Scientist: Which surface of the target does the binder cover? The target is an MBL fold metallo-hydrolase from Hymenobacteraceae, and the binder is a 71-residue minibinder.

Target sequence: MKFKFLGTGGAFDIDYGNSAALVEFKDQTILLDCGFTVYPTLRKHQLTRGITYILLTHLHNDHTGSLANILLHCYYFNTHCRPTILYPDDDFRDELYEFLRFQLQKPEQYVDFAPLSEVPGIIALDTFGLHAEKLQSYAFIFEEEDGDRVVYSGDLGQPDALFAYLRGMPPKATTIYHDITFSEENIAHTYYKKLIPLAQDYQIYGYHCDPLKNPTDNPLPLVFNQPELMLPARLQEAVN

Starting binder: GRPPNMNQRNLIAFAREARARRGLPPSDEIVYDGLSADEFAAVLRSARREYREAERRGERDPNADRDRDAP

A model of the two together, with the target as the first chain:
């Protein structure tokens, strides 16, 4: 499987884009989150075609703000293509449908909904209340039977639940893309120092942050600094 | 740290119950060690379910997060 990040910033780190990725998994292209910078980025890099599935960590604007425009673009410009949103549970699907009804009137014309089980090998870990107290959210674990494991934390202020879950899984080479904050007072995301001891067991990359605020004492690599995880530099220059 | 909110208290309680079924010692912290991945996932779902039920009953959490909707 292969991840290409469309953005790695926090909600207000506009120059780095809203955190999102294109995921190539089992010969399918999955758009993982689609905040308000994501549609412009997809357009500018000519990446609006071939999206089969959409997967959302939660419904904050910096993770959903492009959703309606992406769906409209696929329908009107890509031969009436209708991506499928994969939902982990029925309550999340129902919330998302109502969200889209206020923007699209007839969501059925532009999008399909299917349970996450339609694509085997993706586990949604329920992180409800671990980012914002009353908010449904998920971490996603991608696993191929004979391949590596990749984890996408989503927005996660309390990481202990995710890592306890991973310790209970069968041992496997595991890469983790984890949201971080450089401020201990920001409890909506994981303070980067909490992840440092965990890096001995996992390959951890930080994201959802301002890379210019990265402390010199942070031994964790950032997704932003990994060329293989980012769009080509020429395309990134065009976004800036 | 901050005192635990309702969701955190529910996580502690359900983890303690799951650990007790395995004969593991109780904790006043969120401790998942010794649980399988499936048992832990069940702890998370139970804490969410209890939170939603408490909301339907109109229960107030004296330790509710003063967190703003922070993306």
């Amino acid at each position: 499987m292969k991840f290409k990040f469309l953005g790695t910033g926090g909600a207000f780190d506009i120059d780095y884009g809203n955190s999102a990725a294109l995921v190539e998994f089992k010969d399918q292209t999955i758009l993982l989150d689609c905040g308000f910078t994501v549609y412009p980025t997809l357009r500018k890099h000519q990446l609006t075609r071939g999206i089969t599935y959409i997967l959302l960590t939660h419904l904050h604007n910096d993770h959903t703000g492009s959703l309606a425009n992406i769906l409209l673009h696929c329908y009107y410009f890509n031969t009436h293509c209708r991506p499928t949103i994969l939902y982990p549970d029925d309550d999340f699907r129902d919330e998302l449908y109502e969200f889209l009804r206020f923007q699209l009137q007839k969501p059925e014309q532009y999008v399909d909904f299917a349970p996450l089980s339609e694509v085997p090998g993706i586990i949604a870990l329920d992180t409800f209340g671990l980012h914002a107290e009353k908010l449904q959210s998920y971490a996603f674990i991608f696993e191929e039977e004979d391949g590596d494991r990749v984890v996408y934390s989503g927005d996660l202020g309390q990481p202990d639940a995710l890592f306890a879950y991973l310790r209970g899984m069968p041992p496997k080479a595991t890469t983790i893309y984890h949201d971080i904050t450089f401020s201990e007072e920001n409890i909506a995301h994981t303070y980067y120092k909490k992840l440092i001891p965990l890096a001995q067991d996992y390959q951890i990359y930080g994201y959802h942050c301002d890379p210019l605020k990265n402390p010199t004492d942070n031994p964790l690599p950032l997704v932003f600094n990994q060329p293989e995880l980012m769009l080509p530099a020429r395309l990134q220059e065009a976004v800036n | 740290g901050r005192p635990p909110n309702m969701n955190q208290r529910n996580l502690i309680a359900f983890a303690r119950e799951a650990r007790a079924r395995r004969g593991l010692p109780p904790s006043d912290e969120i401790v998942y060690d010794g649980l399988s991945a499936d048992e832990f996932a069940a702890v998370l779902r139970s804490a969410r379910r209890e939170y939603r039920e408490a909301e339907r009953r109109g229960e107030r959490d004296p330790n509710a997060d003063r967190d703003r909707d922070a993306p």

Colleague: The surface in question combines helices, a short stretch of strand and several loops, although the starting binder has no reliable placement on it. All structures and binding effects here come from prediction, not laboratory measurement. Substituted residues are always the binder's, and the partners they touch are the target's. Each step builds on the baseline, the best design so far.

Scientist: Tell me what phenylalanine in place of Leu44 and glutamine in place of Glu55 do to affinity. Both sit in the second helix, without dependable contacts.

Colleague: They lower predicted affinity. The binder still has no settled position, so contacts cannot explain why. The start remains the baseline.

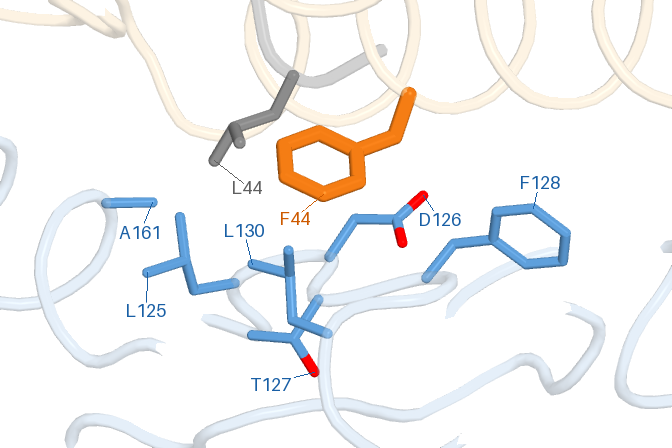
Phenylalanine in place of Leu44 near target Leu125, Asp126 and Ala161, with the old side chain gray, the new orange and target residues blue. These views use one predicted model apiece and draw its polar contacts as dashes; the description keeps to bonds found in a majority of the models.

Scientist: Do leucine in place of Asn7, in the first helix, and phenylalanine in place of Pro71, at the tail's tip, weaken the hold? Neither original has a defined partner.

Colleague: No, the predicted hold becomes firmer, and both carry forward. The binder now settles, with Leu7 against Phe128 and Gly129. Phe71 rests on His60, and its backbone hydrogen-bonds to His189. Burying these hydrophobic groups may anchor the chain at both ends.

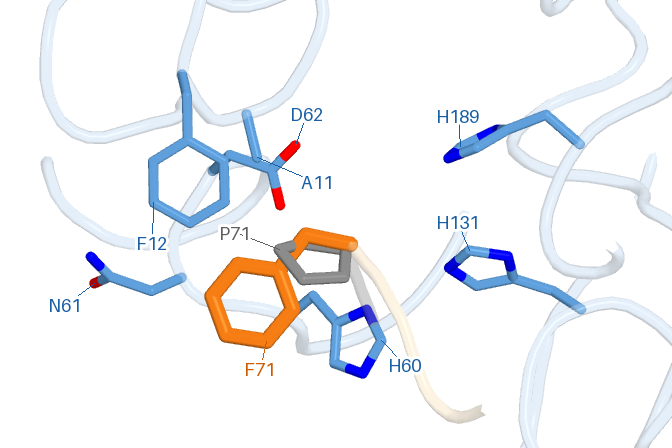
Phenylalanine in place of Pro71, with target Ala11, His60 and His189.

Scientist: Do glutamate in place of Phe40 and asparagine in place of Arg48 leave binding unchanged? In the second helix, Phe40 touches Ala161, Ala164 and Tyr165. Arg48 forms a salt bridge with Asp126, lies against Phe128 and hydrogen-bonds to Gln136.

Colleague: No, predicted binding falls sharply, and the placement becomes uncertain. Glutamate brings charge to a nonpolar patch, while asparagine lacks arginine's reach and charge. Either could be responsible.

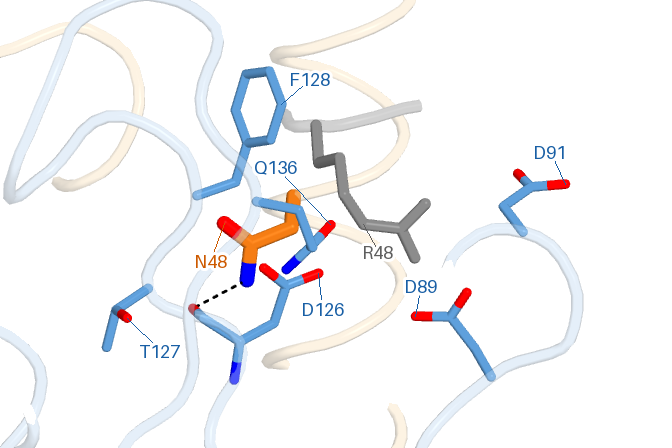
Asparagine in place of Arg48, with target Asp126, Phe128 and Gln136.

Scientist: What about isoleucine in place of Ala37 and tryptophan in place of Glu55? Ala37, early in the second helix, nestles against Tyr165 and Gly168, while Glu55 pairs with Lys134.

Colleague: They greatly lower predicted affinity, leaving no trustworthy arrangement. Isoleucine may crowd a close approach between helices, and tryptophan cannot keep the salt bridge.

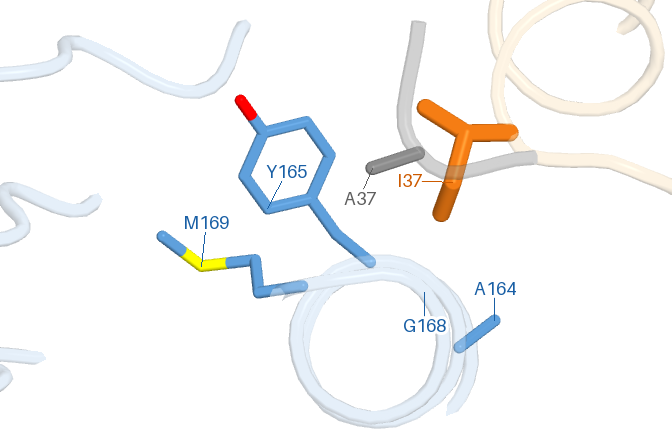
Isoleucine in place of Ala37, with target Tyr165 and Gly168.

Scientist: Is the hold reduced by phenylalanine in place of Tyr51 and leucine in place of Ala64? Tyr51, in the second helix, lies against Phe128 and Lys134, and Ala64, in the tail, grazes Glu133.

Colleague: Yes, the predicted hold is much weaker, and the binder loses its defined position. The missing hydroxyl or the greasy bulk beside a charged residue might matter, but the earlier contacts hardly explain so large a drop.

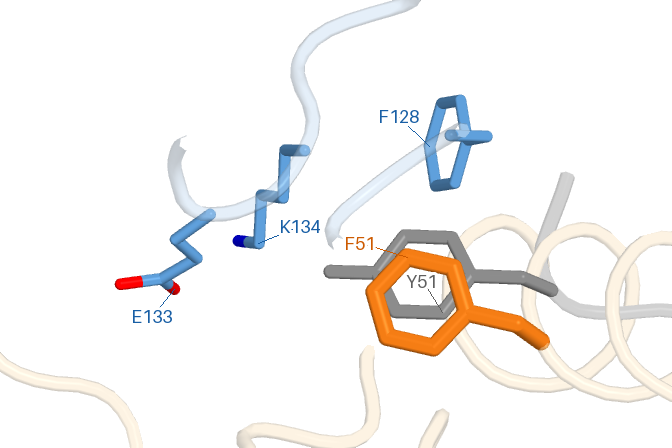
Phenylalanine in place of Tyr51, with target Phe128, Glu133 and Lys134.

Scientist: Is binding unchanged with phenylalanine in place of Leu7 and glutamate in place of Ala37? Leu7 covers Phe128 and Gly129, and Ala37 meets Tyr165 and Gly168.

Colleague: No, computed binding drops steeply, with no reliable placement. Both sites adjoin a target glycine, which allows a close approach, so either larger side chain may fit badly.

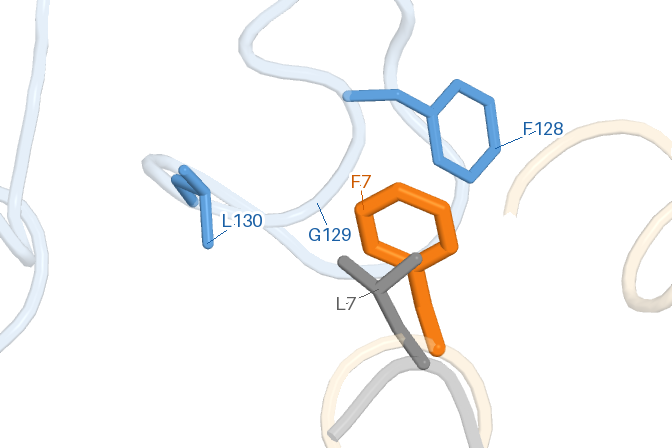
Phenylalanine in place of Leu7, with target Phe128 and Gly129.

Scientist: Tell me what isoleucine in place of Phe40 and arginine in place of Ala54 do. Phe40 touches Ala161, Ala164 and Tyr165, while Ala54, further along that helix, has no regular partner.

Colleague: They raise predicted affinity greatly, and both join the baseline. Ile40 touches Ala164 and Tyr165, while Arg54 has no regular partner either. The binder's Gln8 gains a hydrogen bond to Gln158 and its Tyr32 meets Asp160, though its Asp65 nears the like-charged Glu133. The smaller isoleucine may let the binder seat better, but its effect cannot be separated from arginine's.

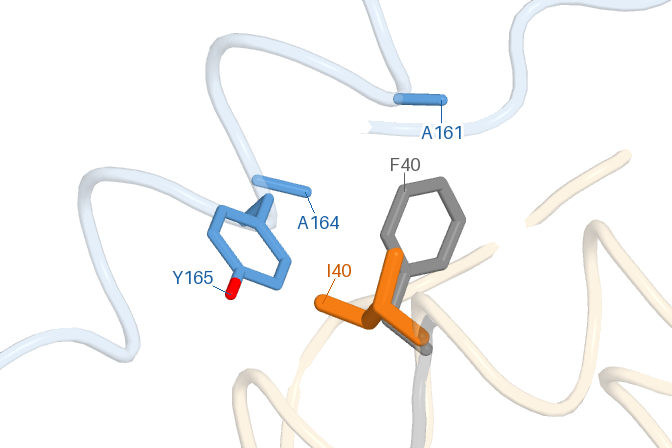
Isoleucine in place of Phe40, with target Ala161, Ala164 and Tyr165.

Scientist: Do glutamine in place of Ala37 and glutamate in place of Asp69 loosen the hold? Ala37 sits against Tyr165 and Gly168, and Asp69, in the tail, brushes Ala132 and Ile187.

Colleague: Yes, the modelled hold is looser. Gln37 hydrogen-bonds to Tyr165 and reaches Met169, and Glu69 touches Asn186. However, the binder's Ala41 loses Tyr165, suggesting that the longer residue at 37 props the helices apart.

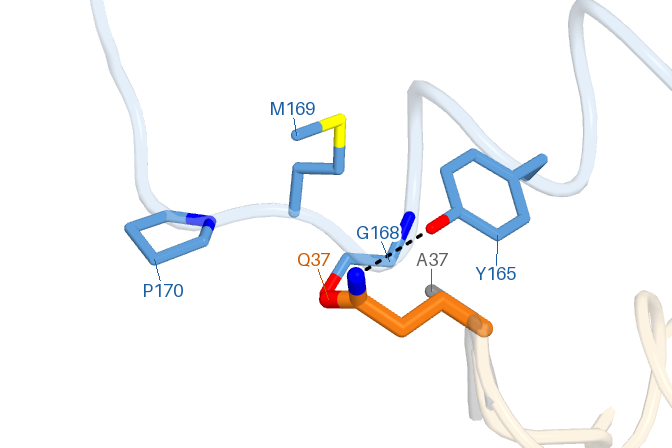
Glutamine in place of Ala37, with target Tyr165, Gly168 and Met169.

Scientist: Does binding stay the same with leucine in place of Ala37 and serine in place of Leu44? Ala37 contacts Tyr165 and Gly168, and Leu44 lies against Leu125 and Ala161.

Colleague: No, predicted binding goes far down. Leu37 adds Met169, while Ser44 trades its nonpolar partners for a hydrogen bond to the Asp126 backbone. The binder's Asp33 gains a salt bridge to Arg167, but its Gln8, Ala41 and Arg68 lose contacts. Serine probably leaves a hydrophobic spot unfilled.

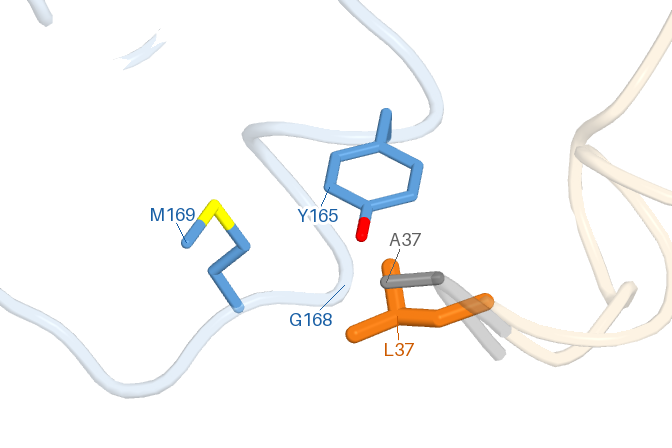
Leucine in place of Ala37, with target Tyr165, Gly168 and Met169.

Scientist: How does affinity respond to glycine in place of Tyr51 and glutamine in place of Arg66? Tyr51 touches Phe128 and Lys134 and now hydrogen-bonds to Glu133, which the tail's Arg66 only skims.

Colleague: Predicted affinity falls. Neither replacement keeps a lasting contact, and the binder's Asp65 leaves Ile187, although its Ala70 gains a backbone hydrogen bond to His60. Losing the ring is a likely cost, and glycine also tends to destabilize helices.

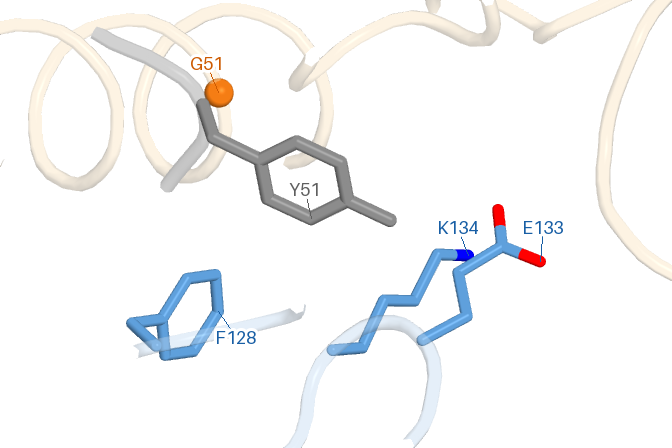
Glycine in place of Tyr51, with target Phe128, Glu133 and Lys134.

Scientist: Do valine in place of Ile40 and arginine in place of Glu55 reduce the hold? Ile40 meets Ala164 and Tyr165, and Glu55 has its salt bridge with Lys134.

Colleague: No, the predicted hold is about the same, and the baseline stays. Val40 keeps both partners and adds Ala161. Arg55 puts positive charge beside Lys134, and the binder's Arg48 loses its bond to Gln136, but its Asp33 pairs with Arg167. The salt bridge at 55 may be dispensable, or gains may mask its loss.

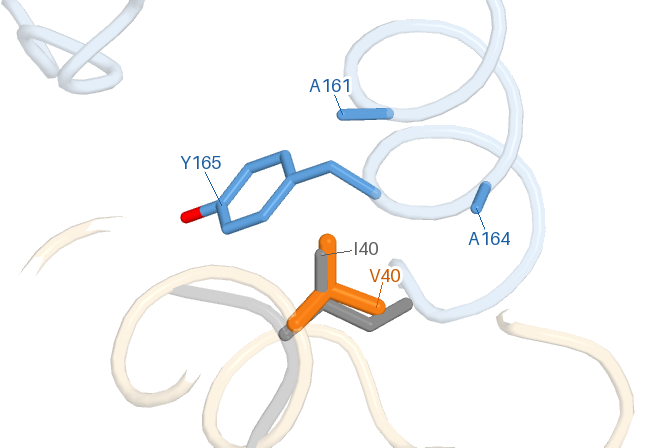
Valine in place of Ile40, with target Ala161, Ala164 and Tyr165.

Scientist: Do leucine in place of Ala37 and methionine in place of Arg45 leave binding unchanged? Ala37 meets Tyr165 and Gly168, and Arg45, in the same helix, has only glancing contact with Asp126.

Colleague: No, expected binding goes down. Met45 stays marginal and Leu37 again reaches Met169, but the binder's Ala41 once more loses Tyr165, consistent with crowding. The drop is smaller than when leucine accompanied Ser44, hinting that serine was costly there.

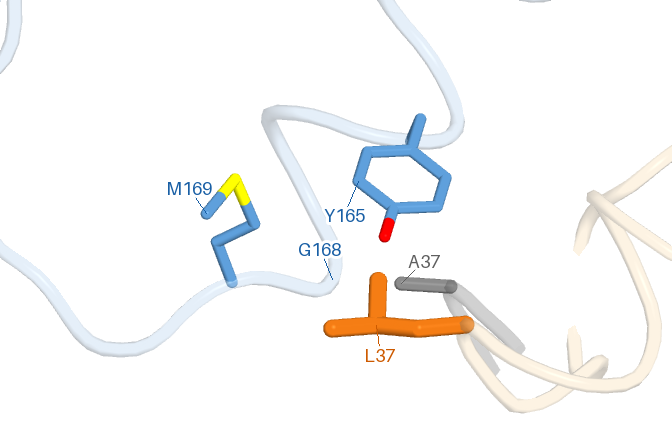
Leucine in place of Ala37, with target Tyr165, Gly168 and Met169.

Scientist: Tell me the effect of arginine in place of Leu7 and leucine in place of Arg45. Leu7 rests on Phe128 and Gly129, while Arg45 just reaches Asp126.

Colleague: They lower predicted affinity. Leu45 remains peripheral. Arg7 touches Phe128 and hydrogen-bonds to its backbone, but gives up Gly129. The binder's Arg48 gains salt bridges to Asp89 and Asp91, while its Arg52 loses Asp91 and its Gln8 loses Gln158. Compact leucine may simply fit position 7 better.

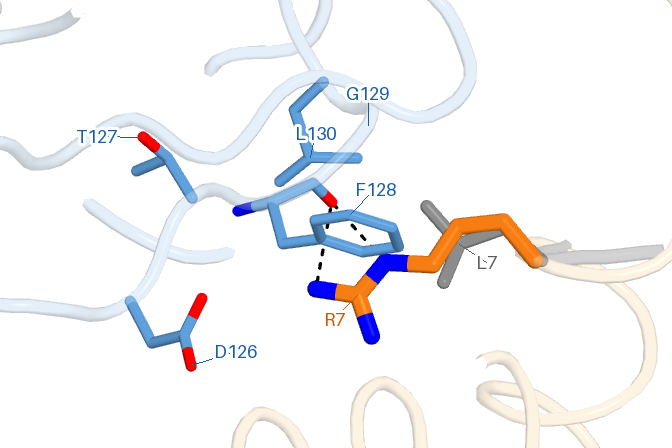
Arginine in place of Leu7, with target Phe128 and Gly129.

Scientist: Does the hold suffer with glutamate in place of Gln8 and glutamate in place of Tyr51? Gln8, in the first helix, hydrogen-bonds to Gln158, and Tyr51 engages Phe128, Glu133 and Lys134.

Colleague: Yes, the computed hold weakens. Glu8 keeps its hydrogen bond, but Glu51 retains only Phe128. That points toward position 51, where glutamate lacks the ring and cannot ordinarily donate a hydrogen bond to Glu133.

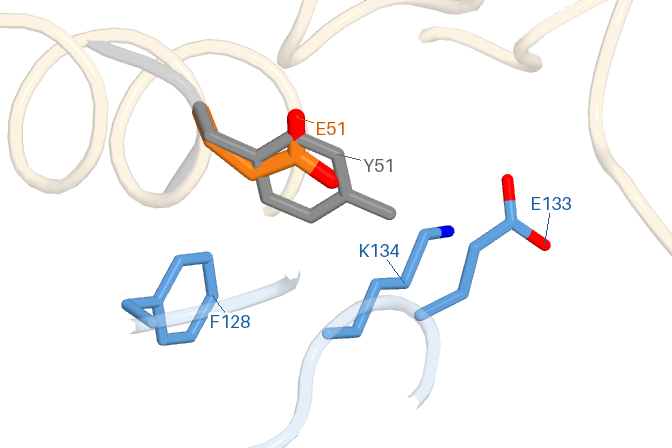
Glutamate in place of Tyr51, with target Phe128, Glu133 and Lys134.

Scientist: Is binding unaffected by leucine in place of Arg48 and leucine in place of Phe71? Arg48 engages Asp126, Phe128 and Gln136. Phe71 now rests on Ala11, with its backbone bonded to His189.

Colleague: No, predicted binding falls a long way, and the placement is no longer dependable. Leucine cannot make arginine's polar bonds, and it offers less surface than phenylalanine. Either loss could contribute.

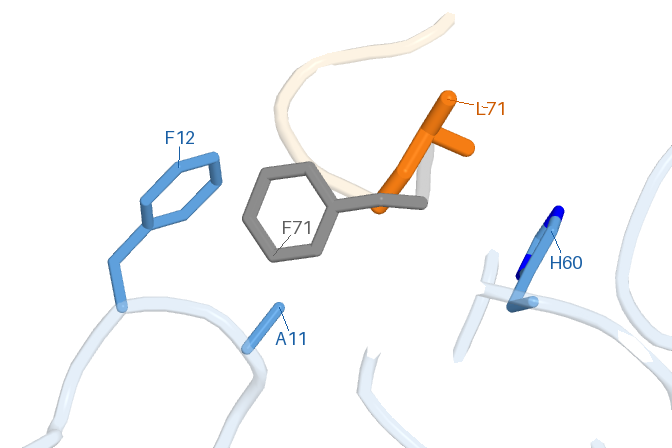
Leucine in place of Phe71, with target Ala11, Phe12 and His60.

Scientist: Which design is best overall?

Colleague: The one carrying Leu7, Ile40, Arg54 and Phe71. It has a confidently modelled interface and is predicted to bind far better than the start.

Its sequence: GRPPNMLQRNLIAFAREARARRGLPPSDEIVYDGLSADEIAAVLRSARREYRERERRGERDPNADRDRDAF

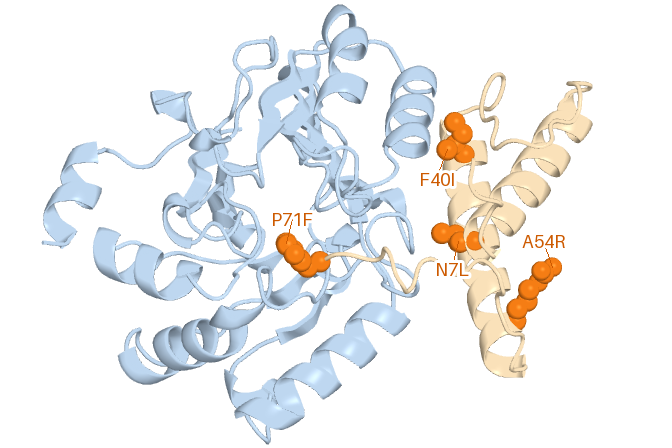
The final complex, with the target pale blue, the binder pale orange and side chains that differ from the start as orange spheres.

Scientist: So what does this target want from a binder?

Colleague: Substitutions came in pairs, so individual preferences are inferences. The predictions favor a helix with a closely fitting nonpolar face: small alanines at 37 and 41 against the target's Tyr165, isoleucine or perhaps valine at 40, and leucine at 44 against Leu125 and Ala161. Further along, they favor arginine at 48 for the target's Asp126 and Gln136, and tyrosine at 51 for Phe128, Glu133 and Lys134, with the binder's Arg52 pairing with Asp91 and Glu95. Outside that helix, they favor leucine at 7, a hydrogen-bonding side chain at 8 and phenylalanine at 71.

They argue against bulk at 37, charge at 40, a small polar residue at 44 and replacing Arg48 or Tyr51. They also warn against adding a hydrogen bond at the expense of snug packing.